Scientist: The surface this nanobody covers is a helix, a short strand and nearby loops on a UrcA family protein from Rhizorhapis.

The target sequence is: MRARNGFAKTMLAAAGLILTSAPALASDRSVEVRYEDLDLSSDSGASTLQQRVKRAVQKVCGRADIRNITEMQDMQRCRNEASARSSRDVALAMESARNGERLASLTVEK

The starting nanobody is: QVQLVESGGGLAKPGGSLRLSCVATGTIVGTAITGWYRQAPGKDRELVAEIFFDGTTNYADSVKGRFTISRDDAKNAVYLQMSDLKSEDTAVYYCNILRASGRGFRLESDDYWGQGTRVTVSS

Modelled complex:
Amino acid sequence: MRARNGFAKTMLAAAGLILTSAPALASDRSVEVRYEDLDLSSDSGASTLQQRVKRAVQKVCGRADIRNITEMQDMQRCRNEASARSSRDVALAMESARNGERLASLTVEK
Amino acid sequence: QVQLVESGGGLAKPGGSLRLSCVATGTIVGTAITGWYRQAPGKDRELVAEIFFDGTTNYADSVKGRFTISRDDAKNAVYLQMSDLKSEDTAVYYCNILRASGRGFRLESDDYWGQGTRVTVSS
């Protein structure tokens, strides 16, 4: 921050081991699910949103080698947790639409 | 500012009953997803029961048939009726409210938590 000028010399987060490597992976594991094209008051619109969310959960949780028990357990935990959070977000999206609010997307996070 | 005040915890014997109450101010429980979570010593916090806008409910398998969540919109309150209590129900119980924040075009949500009410079930 301080002083853009000459900052090349001090931006060295000399603050030790700045995890410049790890945080990006965590923050990059999210998927935006758009639904502005759906009528969430209809059964077909609601069902379509739920399917989009299901696919997004699979995407953020990735795939596991079925021969690796730890990877399979981690993937299943991820899917269970992301699905639970996303089901609540879907319910909030549907309630917002019922109240006339114009929301266009929700985010599925790992 | 949202405030959640839990009450109704205490000591119970196995097979007994308790009723937890959560009274909210600063938000309307009827327009949110509300619920109860619990945390036993040394364990992660887990969902116990939740109730959605339309009255639909969801329960943890361990409490199905014994606990009932309900909402009173006039009192702006959420209740957990606990029956047939067991020692494994011993925990601190927290009220939770999840609601859409209404900002921008993306759905965002706010989580609110009470400070907890302790339930101890022992013979």

I number each chain sequentially, without an antibody scheme. What holds the two together?

Colleague: The binder's I33, F52, F53 and L98 lie against the target helix around R88, A91 and L92, and its E50 forms a salt bridge with R88. The binder's CDR3 also pairs backbones with the target around S105. All structures and outcomes here are computed, with the scoring focused on the interface, and none is measured. The best design so far is the parent of each mutant.

Scientist: What does R99→M/S109→Y do in the binder's CDR3?

Colleague: The mutant scores far below the parent. R99 only grazes target L92, and S109 grazes D89 and L92, yet the mutant has no reliable predicted placement. With a charge removed and a ring added together, neither mutation can be singled out.

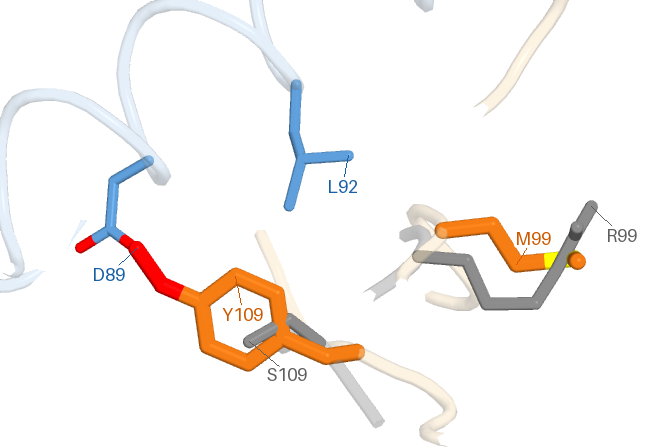
R99→M/S109→Y near target D89 and L92, with old side chains gray, new ones orange and target residues blue. These views use one predicted model apiece and draw its polar contacts as dashes; only those that persist from model to model count as bonds in the text.

Scientist: And F52→M, in CDR2?

Colleague: That scores below the parent. The phenylalanine rests on target A91, while methionine finds no lasting partner. Binder F53 also loses target L92, although binder F105 gains A104. A flexible chain may cover the small alanine less well than a ring here.

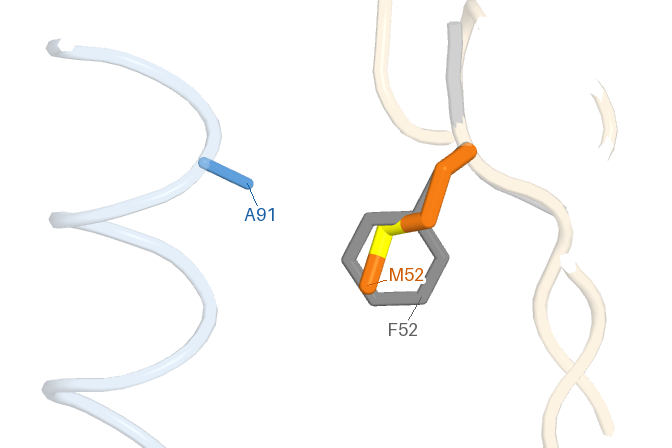
F52→M beside target A91.

Scientist: What about its neighbor, F53→P?

Colleague: It scores above the parent and replaces it. Phenylalanine lies against target A91, L92 and E95, whereas proline keeps only E95. Lost contacts hardly explain a gain, but proline restricts the backbone and may hold CDR2 in a suitable shape.

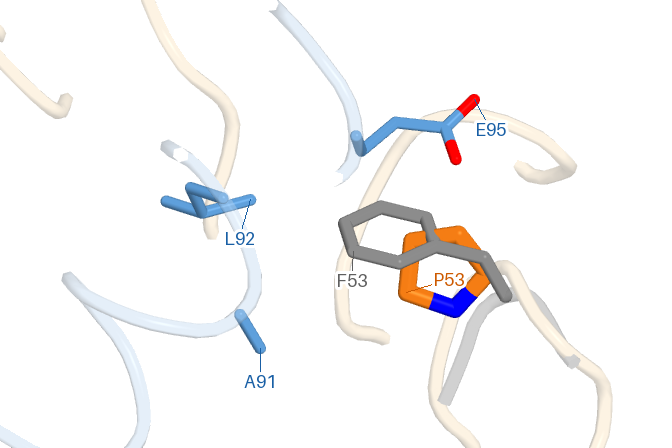
F53→P with target A91, L92 and E95.

Scientist: With P53 in place, how does S109→F fare?

Colleague: Far below the parent. The serine brushes target D89 and L92, and with phenylalanine the complex becomes uncertain. A large nonpolar ring probably sits poorly so close to the aspartate.

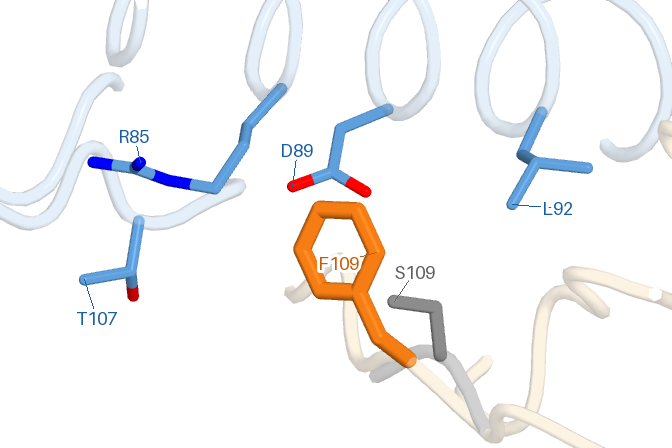
S109→F laid onto the parent's pose, near target R85, D89 and L92.

Scientist: Back in CDR2, what happens with F52→T?

Colleague: The score falls far below the parent's. The ring that covers target A91 is gone, and no dependable arrangement emerges. Threonine is short and partly polar, so it may be unable to supply that cover.

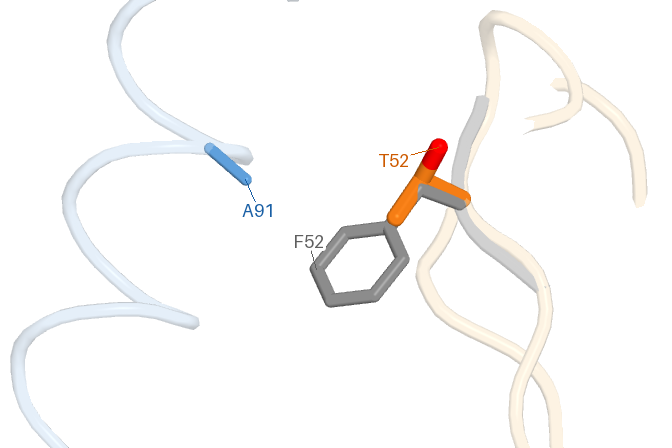
F52→T overlaid on the parent's pose at target A91.

Scientist: How about G104→P in CDR3?

Colleague: This mutant lands far below the parent, with its position on the target unresolved. The glycine only skims target L103, but it adjoins binder F105, which pairs with the target's backbone. Proline may forbid a bend that this pairing needs.

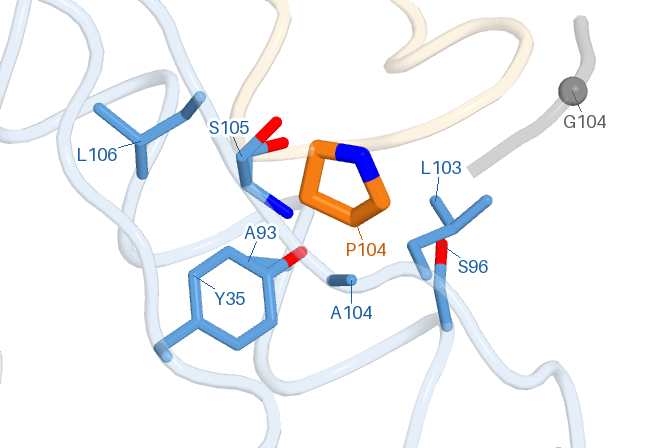
G104→P laid onto the parent's pose, near target L103, A104 and S105.

Scientist: What does L107→I do?

Colleague: It scores far below the parent. The leucine nestles among target D89, L92, A93, L103 and L106, and its backbone hydrogen-bonds to S105. Isoleucine gives no trustworthy complex. It is the same size but branches nearer the backbone, which suggests that shape matters in this pocket.

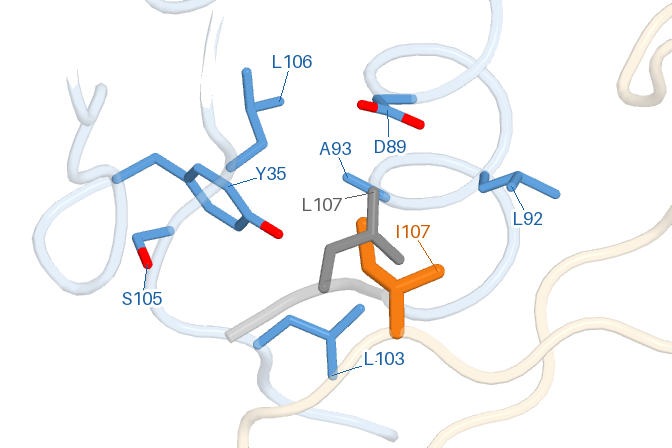
L107→I among target L92, A93, L103 and L106.

Scientist: And S109→Y by itself?

Colleague: That comes in far below the parent. Where serine brushes target D89 and L92, tyrosine presses against L92. Binder L98 loses target R88, while binder F52 gains R88 and F105 gains A104. As with phenylalanine, the bulk seems unwelcome. This mutation could account for the earlier double mutant's drop, leaving R99→M unjudged.

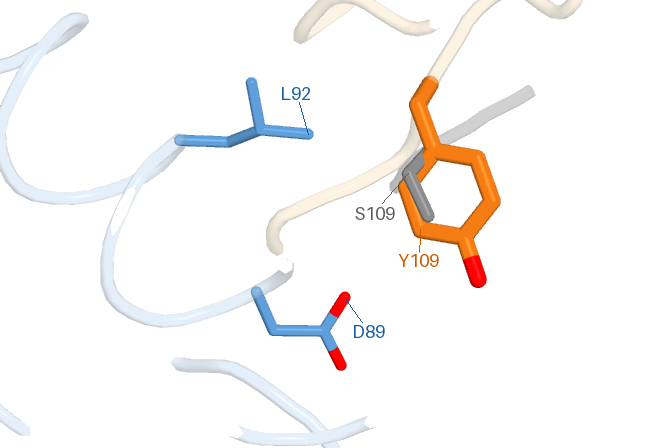
S109→Y beside target D89 and L92.

Scientist: What comes of F105→R in CDR3?

Colleague: It scores above the parent and is carried forward. Arginine keeps the backbone hydrogen bonds to target A104 and S105 and also leans against A104. Binder F52 picks up target R88 too. A long, charged side chain may suit this edge of the site better than a ring does.

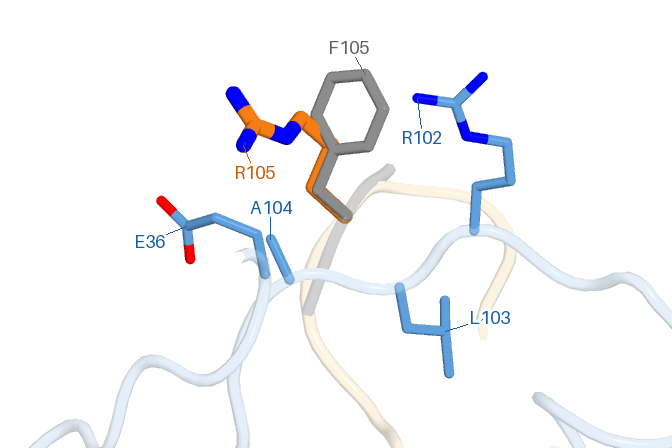
F105→R with target E36, R102, L103 and A104.

Scientist: If that residue then goes R105→G?

Colleague: The mutant scores about level with the parent, so arginine stays. Glycine keeps the backbone bond to target A104 but loses the packing there and the bond to S105. Those contacts apparently add little in this parent, so the preceding gain may owe something to removing phenylalanine.

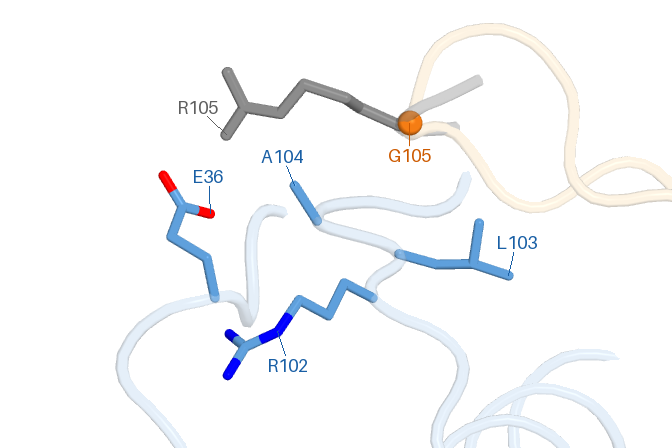
R105→G near target E36, L103 and A104.

Scientist: What about T31→V/G102→R, in CDR1 and CDR3?

Colleague: Together they score above the parent, and both are kept. Threonine sits against target E95, whereas valine only lightly touches L92, E95 and N99. The glycine has no regular partner, but the new binder R102 forms a salt bridge with target E101 and lies along L103. Binder R105 loses its backbone bond to target S105. The charge pair is a plausible source of the gain, though the two mutations aren't separated.

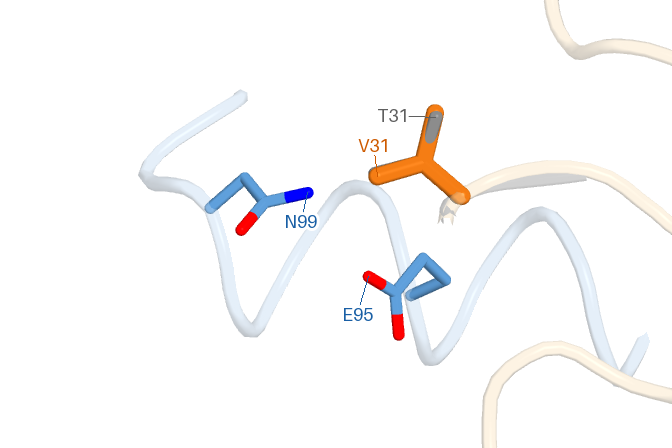
T31→V beside target E95 and N99.

Scientist: From that parent, what does A100→V do in CDR3?

Colleague: It drops the score far below the parent's. Alanine just reaches target L92 and S96, and the valine mutant has no convincing placement. There may be too little room against the helix for a branched side chain.

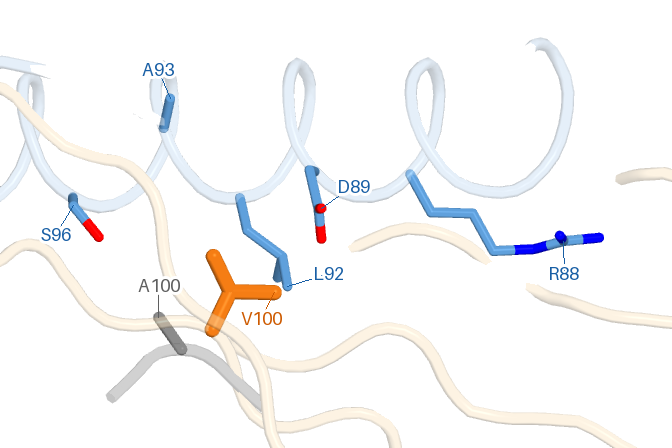
A100→V overlaid on the parent's pose, near target L92, A93 and S96.

Scientist: And R105→G/D110→E, both in CDR3?

Colleague: The pair scores below the parent. In this parent, binder R105 forms a salt bridge with target E36, hydrogen-bonds to the backbone of target R102, and lies against A104. Glycine gives these up, keeping the backbone bond to A104 and regaining the one to S105. Neither aspartate nor glutamate at binder position 110 engages the target. Arginine may matter more now that it reaches E36, but D110→E could contribute too.

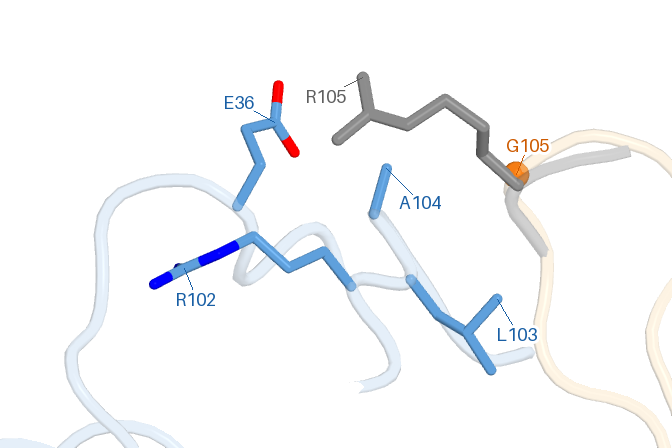
R105→G with target E36, R102 and A104.

Scientist: How does P53→G compare?

Colleague: It scores below the parent. Proline rests against target E95, which glycine scarcely reaches. Elsewhere, binder V31 gains target L92, binder D54 forms a salt bridge with target R98, and binder N96 hydrogen-bonds to target R88, yet these don't compensate. That fits the idea that proline's stiffness helps.

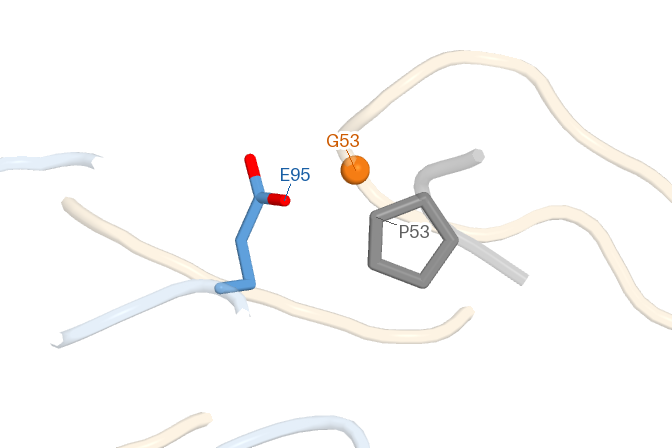
P53→G beside target E95.

Scientist: What does F52→M do in the present parent?

Colleague: This time the two score about the same, and F52 stays. The ring contacts target R88 and A91, while methionine only grazes A91. Binder R105 recovers its backbone bond to target S105. The contacts don't clearly explain the different outcome, though the stronger predicted hold elsewhere may make the ring less necessary.

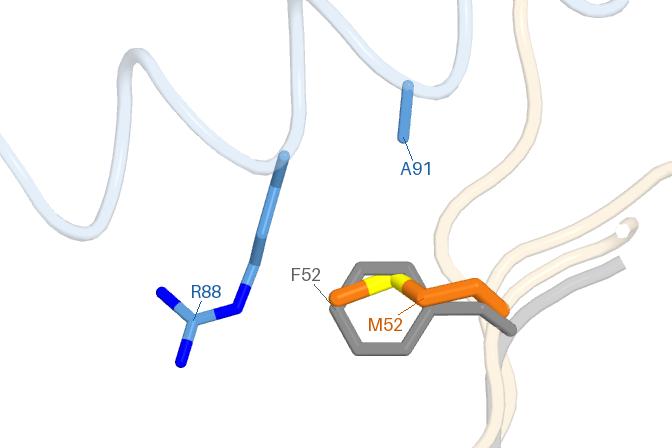
F52→M with target R88 and A91.

Scientist: And L107→W?

Colleague: Tryptophan puts the mutant far below the parent. It retains leucine's contacts with target L92, A93, L103 and L106 and the backbone bond to S105, and adds a hydrogen bond to Y35. But it loses D89, and binder R105 loses its bond to the backbone of target R102. The large ring may displace the loop.

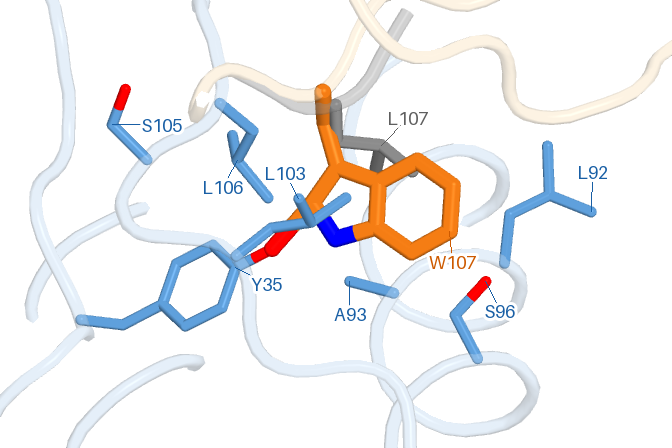
L107→W among target Y35, L92, A93, L103 and L106.

Scientist: What about R102→K on the binder?

Colleague: The score is essentially unchanged, so the parent stands. Lysine preserves both the salt bridge with target E101 and the contact with L103, and binder A100 settles against target L92. Either long, positive side chain seems to serve.

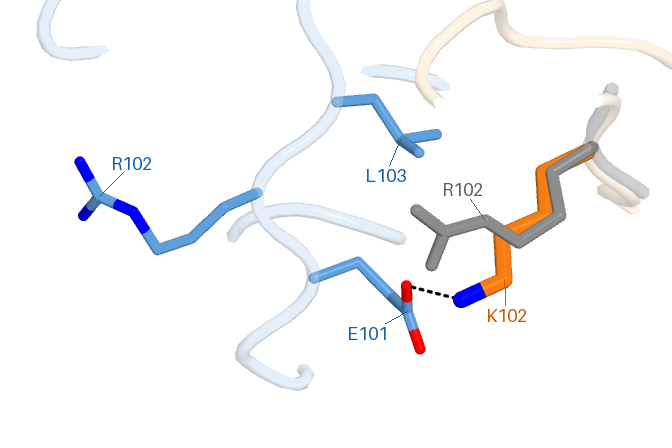
R102→K on the binder, with target E101 and L103.

Scientist: How does L107→V fare?

Colleague: It scores far below the parent. Leucine's contacts between the target's helix and strand give way to an uncertain complex. Valine is shorter and branches early, like isoleucine, so it probably cannot fill the pocket.

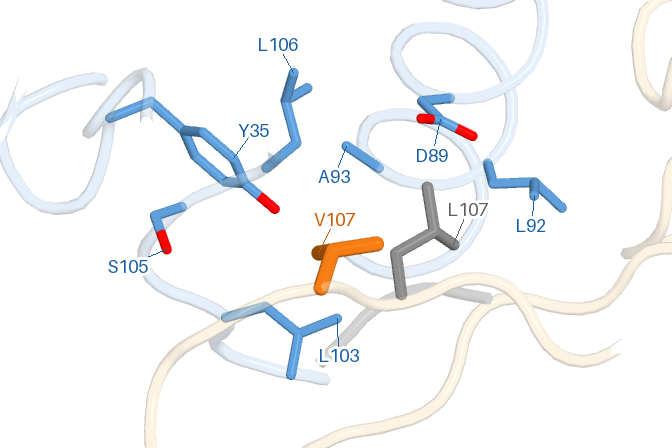
L107→V among target L92, A93, L103 and L106.

Scientist: And L107→N?

Colleague: Asparagine ends up far below the parent, without a credible placement. Its outline resembles leucine's, but it would bring a polar amide among target L92, A93, L103 and L106. The pocket appears to need nonpolar character as well as shape.

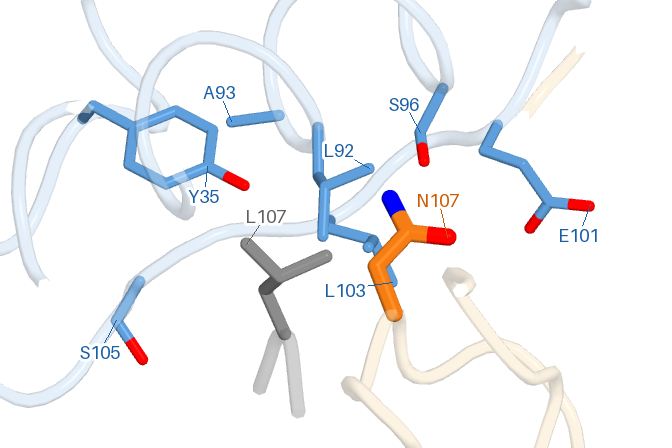
L107→N laid onto the parent's pose, near target L92, A93 and L103.

Scientist: Which design is best overall?

Colleague: The one carrying T31→V/F53→P/G102→R/F105→R. It scores far above the start, and its interface is predicted with confidence, though whether it really binds is unknown.

Its sequence is: QVQLVESGGGLAKPGGSLRLSCVATGTIVGVAITGWYRQAPGKDRELVAEIFPDGTTNYADSVKGRFTISRDDAKNAVYLQMSDLKSEDTAVYYCNILRASRRGRRLESDDYWGQGTRVTVSS

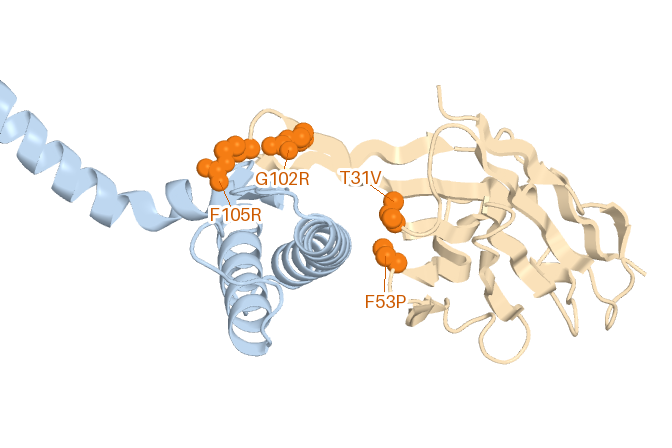
The final complex, with the target pale blue, the binder pale orange and side chains that differ from the start as orange spheres.

Scientist: So what does this target want from a binder?

Colleague: The predictions favor leucine at binder position 107, filling the nonpolar pocket between helix and strand while its backbone pairs with target S105. Along the helix, they favor keeping binder I33 and L98 against target R88 and L92, and binder E50 paired with R88, although those positions are never varied. Phenylalanine is the safest choice at binder 52, as is proline at 53.

Around the target's loops, they favor positive charge: arginine or lysine at binder 102 for target E101 and, less certainly, arginine at 105 for E36. Binder A100, G104 and S109 are best left small, with S109 hydrogen-bonding to target D89 in the final design. The changes to avoid are rings at 109, valine at 100, proline at 104, threonine at 52, glycine at 53, and a differently branched, larger or polar residue at 107.